Fitting a nanobody to an acidic helix of Wag31

A glutamate sits on a helix of Wag31, a cell wall synthesis protein from Micrococcales, with two serines of a nanobody hydrogen bonded to it. To one side lie aspartates, and to the other a less polar stretch of alanine, threonine and valine. All structures and binding outcomes described here come from computation, and none has been measured.

The target: MLARDVTEKRFTPTRFREGYAMDDVDAFLERIHATLTAYEQGTAVDVLADVDVVNARFQPTKFREGYSQDEVDDFLDEVVAELRRRESAGGR

The starting nanobody: QVQLQESGGGLVQPGGSLRLSCAASGDIFRILSVGWYRQSPGKQRELVATIFSDGNTIHVYSVKGRFTISRENAKNAWYLQMNSLKPEDTGVYYCHASRYRRPESWGQGTQVTVSS

The two are predicted to dock like this:
């Protein structure tokens, strides 16, 4: 997984079920993107850790469009796995 | 669209300080993050620091403790305070904005030269 994969990721909008607030998810994706960018250039220090992704919480949507919770959760599981690989290979 | 204008670059001696500014105009309420990148001669553009909409920051290893990214919401401006400058900090510094569901924006760059 590369920083550009975060930029290209698309989630299905929700209309008739609870989703995650799009602005919350998008703001968190920016942290993931910057973290992966720092790893790719070999300069990562005090970046987002795998545990921060595990503990991330997003506002639910009830009366407006949001992102599919399952799709966001599945993508964040991929991010956790990637961050663990990066942390193991070179330390934190 | 967001237009970004950098300023504050210049020539400074090693150990000196500069403050870079990035002023944004246009649809600024959709900005999710602002970052500073730099490009040294013969090298690729690299991330230096990023500030996110929630106020969290990342500073890369080579500048942590010396550079500080900050934001002034009232002026739609972002700053990079650069202290303890070294010759290896020489390069063109670019302001970069990421926006919700819109193309990213880059400034035209400001030259920073650290030389005795």
């Amino acid at each position: 997984m590369l920083a550009r994969d975060v930029t290209e990721k698309r989630f299905t909008p929700t209309r008739f079920r609870e989703g995650y607030a799009m602005d919350d998810v998008d703001a968190f994706l920016e942290r993931i993107h910057a973290t992966l960018t720092a790893y790719e250039q070999g300069t990562a220090v005090d970046v987002l850790a795998d545990v921060d992704v595990v503990n991330a919480r997003f506002q639910p949507t009830k009366f407006r469009e949001g992102y599919s919770q399952d799709e966001v959760d599945d993508f964040l599981d991929e991010v956790v796995a990637e961050l663990r690989r990066r942390e193991s290979a070179g330390g934190r | 669209q967001v237009q970004l204008q950098e300023s504050g670059g210049g020539l400074v001696q090693p150990g000196g300080s500069l403050r870079l500014s990035c002023a944004a105009s246009g649809d600024i309420f959709r900005i999710l993050s602002v970052g500073w990148y730099r490009q040294s001669p013969g090298k690729q553009r690299e991330l230096v620091a990023t500030i996110f909409s929630d106020g969290n920051t990342i500073h890369v290893y080579s500048v942590k403790g010396r550079f500080t990214i900050s934001r002034e919401n009232a002026k739609n401006a972002w700053y990079l305070q650069m202290n303890s400058l070294k010759p290896e900090d020489t390069g063109v510094y670019y302001c970069h904005a990421s926006r919700y569901r819109r193309p990213e924006s880059w400034g035209q760059g400001t030259q920073v030269t650290v030389s005795s």

Residues are numbered sequentially along each chain, not by an antibody scheme. The glutamate is the target's E30, and the binder's serines are S33 in CDR1 and S98 in CDR3. Every edit is to the binder, and each mutant is made from and compared with the template, meaning the best design so far.

The first mutant, L32A in CDR1, is predicted to be very harmful. The leucine rests against the target's D26 and E30, and with alanine there the model finds no reliable placement for the nanobody. Even acidic side chains have carbon stems to pack against, and alanine is probably too short to reach them.

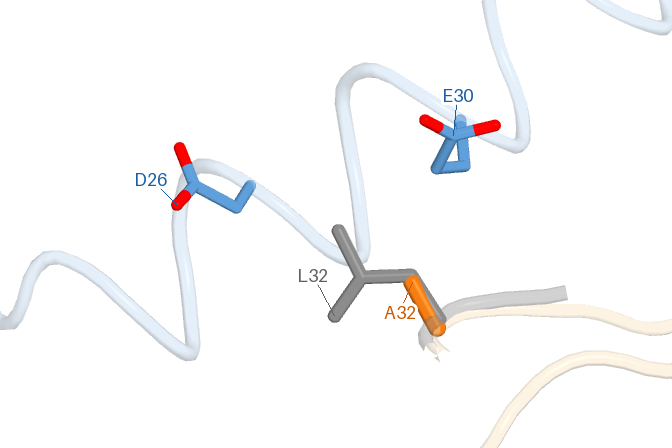
L32A beside the target's D26 and E30, with the old side chain in gray, the new one in orange and target residues in blue. Only one of the repeated predictions is pictured each time, with dashes for its possible hydrogen bonds; some don't hold up in repeat predictions, and the text doesn't count them.

S98R makes the nanobody much less likely to bind, by the model. The edit removes the serine's hydrogen bond to the target's E30, and the pose becomes uncertain. Arginine complements glutamate in charge, but it may be too long for a spot where a small hydroxyl already reaches.

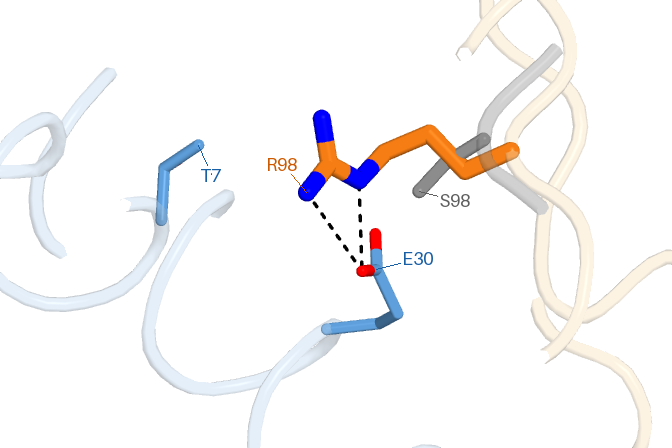
S98R with the target's T7 and E30.

Pairing N56F in CDR2 with Y100K in CDR3 is also predicted to do great harm. In the template, N56 only grazes the target's R31, while Y100 lies against its M22 and D26. The mutant has no dependable pose to inspect, so the blame cannot be divided between the edits.

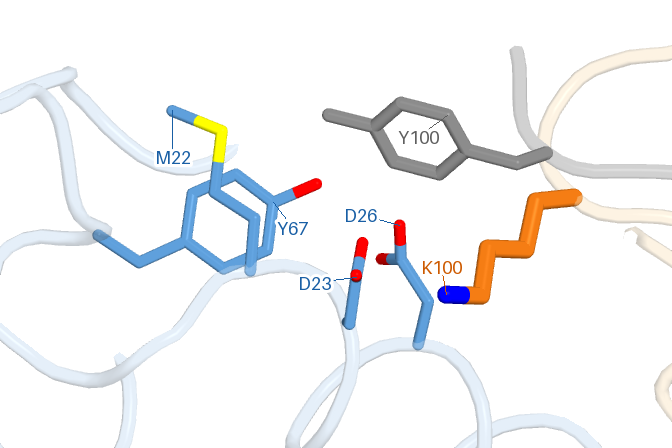
Y100K with the target's M22, D23, D26 and Y67.

I28V with I58L is predicted to be very helpful. Position 28, in CDR1, makes no lasting contact before or after. In CDR2, leucine 58 covers the target's A34 and V47, the same hydrophobic patch that isoleucine covers. The contacts do not explain so large a gain or show which edit supplies it. Both enter the template.

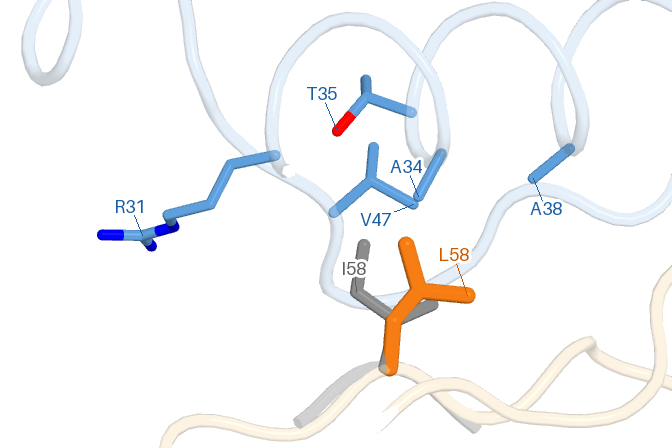
I58L among the target's R31, A34, T35, A38 and V47.

A mutant carrying L58D and S98Y is far less likely to bind, by the model, and settles into no clear pose. Aspartate puts a charge where leucine meets the target's nonpolar A34 and V47, and tyrosine puts a large ring where serine bonds to E30. Either could plausibly disrupt the fit.

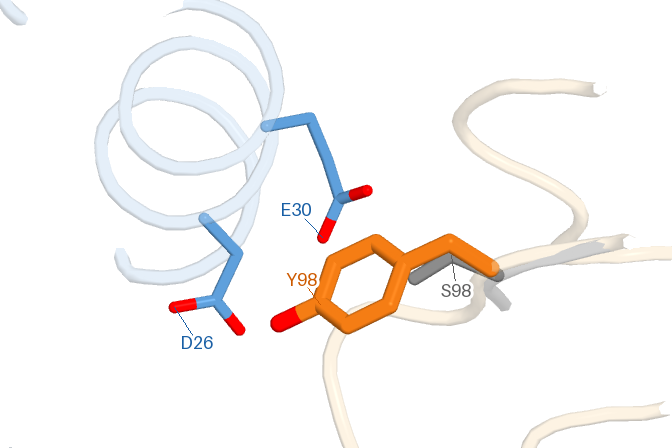
S98Y, with the mutant laid onto the template's pose, near the target's D26 and E30.

Y100G is predicted to be helpful. The tyrosine packs against the target's M22, D23 and D26 in the template, whereas glycine merely brushes E30. Next door, however, the binder's R101 gains a hydrogen bond to the backbone of the target's K9. Glycine allows backbone shapes that other residues resist, so it may let CDR3 settle in a way that outweighs the lost packing. The template takes on G100.

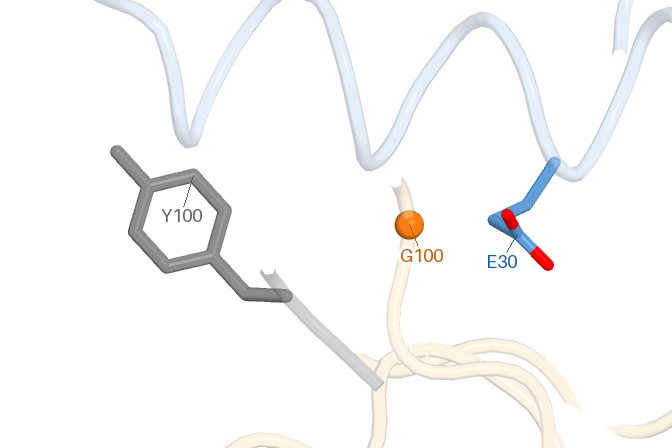
Y100G, with the old binder laid onto the new pose, beside the target's E30.

Together, S33V and S98R are predicted to be harmful. Valine still touches the target's E30 but has no hydroxyl to bond with it. Arginine forms a salt bridge to E30 and hydrogen bonds to the target's T7 and H33. Those contacts look attractive, yet they apparently do not make up for replacing the two small serines.

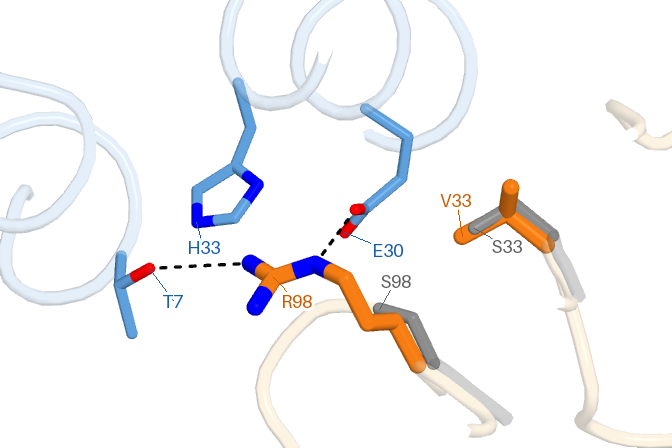
S98R and S33V with the target's T7, E30 and H33.

With L58N and R101S, modelled binding becomes much less likely, and no trustworthy pose emerges. Asparagine brings a polar amide to the position facing the target's A34 and V47. Serine replaces an arginine that bonds to the backbone of the target's K9, though it also sits near the like charge of R10. Any relief from that repulsion seems to be outweighed.

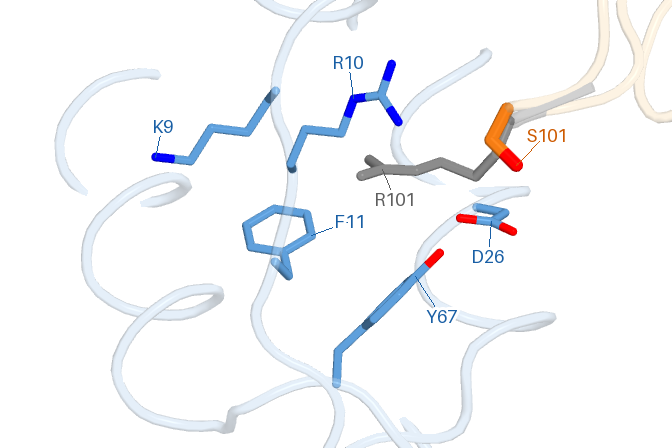
R101S with the target's K9, R10, F11, D26 and Y67.

F52Y and L58I, both in CDR2, are predicted to be very harmful as a pair. The template's F52 lies across the target's E30, R31 and A34, with L58 alongside on A34 and V47. One edit adds only a hydroxyl and the other moves a branch, yet the model can no longer place the binder with confidence. This part of the interface may have little room to spare.

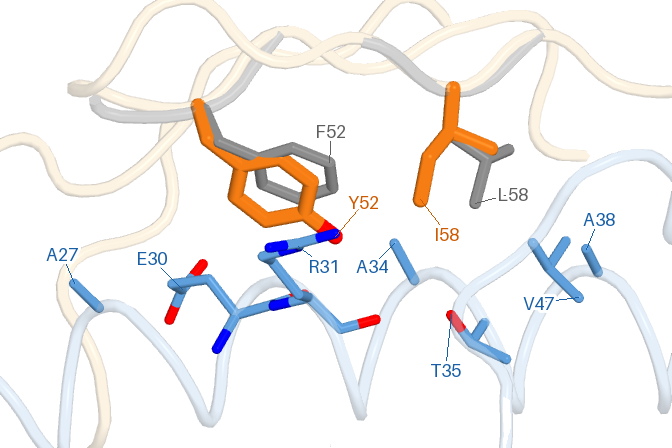
F52Y and L58I, laid onto the template's pose, with the target's A27, E30, R31, A34, T35, A38 and V47.

Combining F52L with R101Y leaves the nanobody far less likely to bind, by the model. The edits take away the ring that covers the target's helix and the arginine that bonds to its K9 backbone. Without a firm pose for the mutant, it is unclear which matters more.

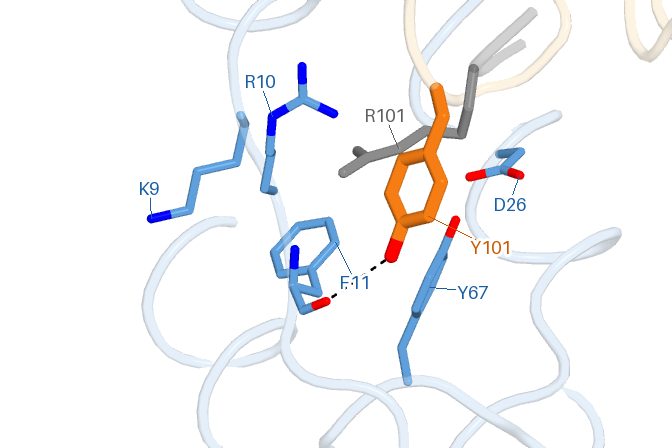
R101Y with the target's K9, R10, F11, D26 and Y67.

R102G with P103R, in CDR3, is predicted to be helpful. Neither original residue holds a steady contact, and afterwards G102 only skims the target's T7 while R103 stays unengaged. The notable change is again at the binder's R101, which gains a backbone hydrogen bond with the target's R10. Adding a glycine and removing a proline may free the loop to make it. Both edits join the template.

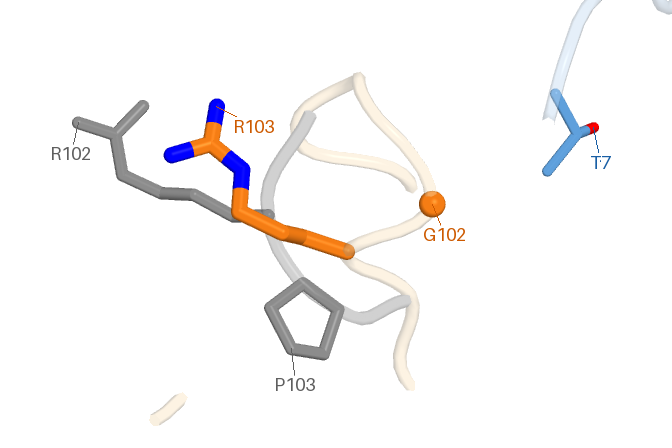
R102G and P103R, with the old binder laid onto the new pose, near the target's T7.

N56S is predicted to be harmless, with no real gain either. Asparagine and serine both make only glancing contact with the target's R31, which suggests that either small polar residue serves at this edge of the site. The template keeps N56.

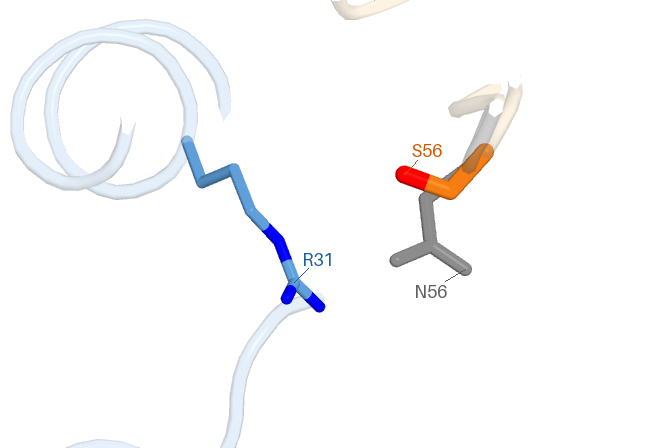
N56S beside the target's R31.

The model rates L32K with T50F as much less likely to bind. Leucine 32 spans the target's D26, A27 and E30, while lysine keeps only the E30 packing and forms a salt bridge to D23. In CDR2, T50 lightly touches the target's A34, but phenylalanine finds no stable contact. The backbone bond between the binder's R101 and the target's R10 also disappears. The new charge pair seems a poor exchange for these losses.

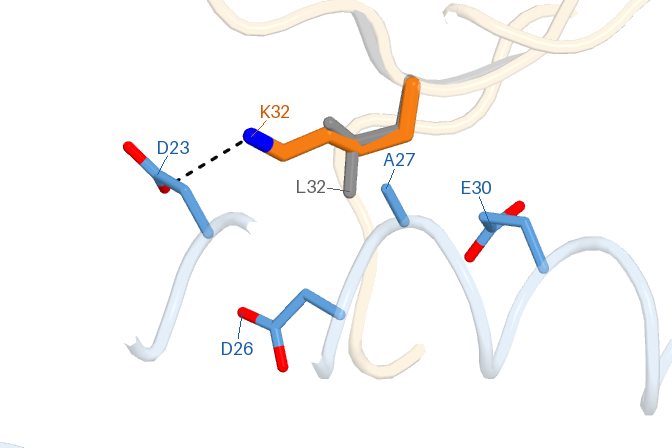
L32K with the target's D23, D26, A27 and E30.

F52L with R101L is predicted to be harmful. Leucine 52 still meets the target's E30 and R31 but no longer reaches A34. Leucine 101 gives up the arginine's contacts with the target's R10 and D26, and nestles instead among V6, T7, L29, E30 and H33, with a backbone hydrogen bond to E30. That broader packing apparently fails to offset the loss of the ring, the arginine or both.

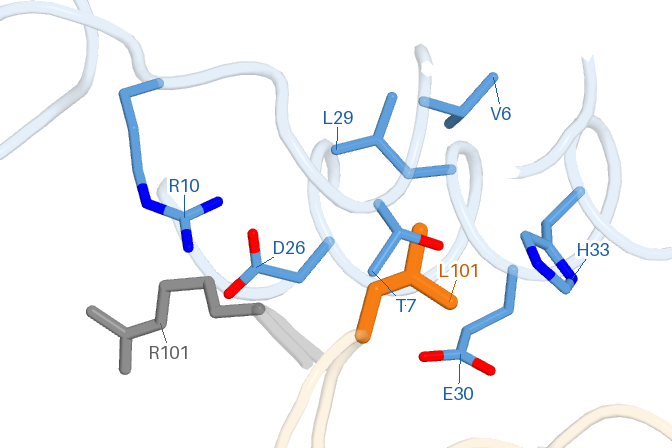
R101L with the target's V6, T7, R10, D26, L29, E30 and H33.

For F52M with S98L, the predicted harm is large, and the binding pose is left unresolved. Methionine is hydrophobic but lacks the flat face that phenylalanine lays on the target's helix. Leucine's side chain cannot replace the serine's hydrogen bond to the target's E30. Both changes may contribute.

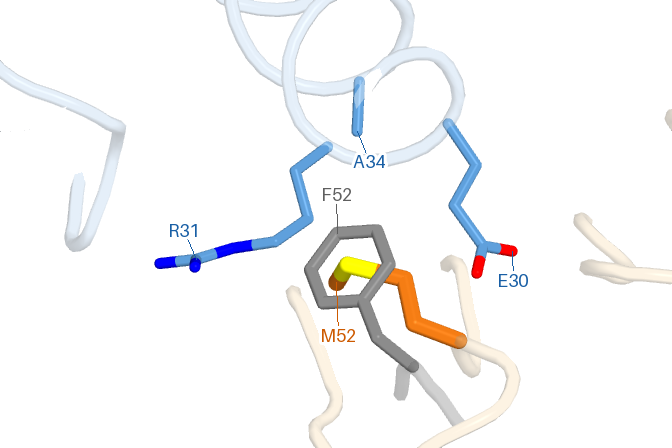
F52M with the target's E30, R31 and A34.

R30P in CDR1, together with G100L, makes binding less likely, by the model. The binder's R30 forms a salt bridge with the target's D23, and proline offers no lasting contact in return. Leucine 100 just grazes the target's D26, and R101 loses its backbone bond to the target's R10. This fits the idea that CDR3 benefits from glycine, although the missing salt bridge could equally be responsible.

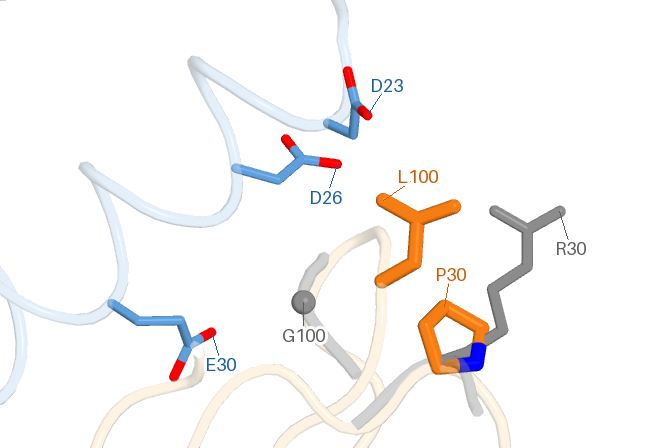
G100L and R30P with the target's D23, D26 and E30.

L58I on its own is predicted to be harmless, leaving binding about as likely as before, and the template keeps leucine. Isoleucine covers the same A34 and V47 of the target, though the binder's Y61 loses its packing on the target's V45. This points to F52Y as the likelier problem in the earlier pairing with L58I. It also cautions against crediting I58L alone for the gain it shares with I28V. Both inferences are tentative, since the template has changed in between.

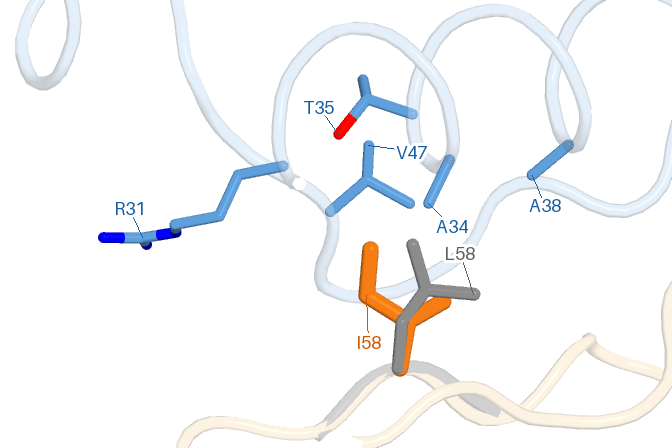
L58I among the target's R31, A34, T35, A38 and V47.

The best design overall carries I28V, I58L, Y100G, R102G and P103R. By the model it is far more likely to bind than the starting nanobody, and its interface is predicted with confidence.

Its sequence: QVQLQESGGGLVQPGGSLRLSCAASGDVFRILSVGWYRQSPGKQRELVATIFSDGNTLHVYSVKGRFTISRENAKNAWYLQMNSLKPEDTGVYYCHASRGRGRESWGQGTQVTVSS

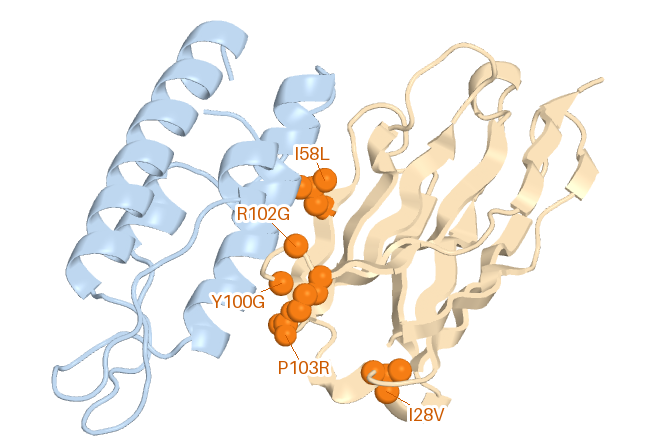
The whole final complex, with the target in pale blue, the binder in pale orange and the side chains that differ from the start as orange spheres.

The predictions favor a binder that meets the target's E30 with small hydrogen bond donors, serines at 33 and 98, and flanks them with hydrophobic packing from leucine at 32 and phenylalanine at 52. Position 58 suits a branched nonpolar residue, leucine or isoleucine, over the target's A34 and V47. The binder's framework extends the interface, with L47 on the target's T37 and Q41, V60 and Y61 on T43, and K64 in a salt bridge with D46, although no mutant tests these positions.

At the other end of the site, the favored design pairs its R30 with the target's D23 and has glycines on either side of R101, which reaches the target's R10 and D26. The predictions argue against bulky residues at 98 and shortening 32 to alanine. With less certainty, because the evidence comes from paired edits, they also argue against polar residues at 58 and against replacing F52 or R101. Acidic as this helix is, they give no support to trading a well-fitted neutral side chain for a positive charge.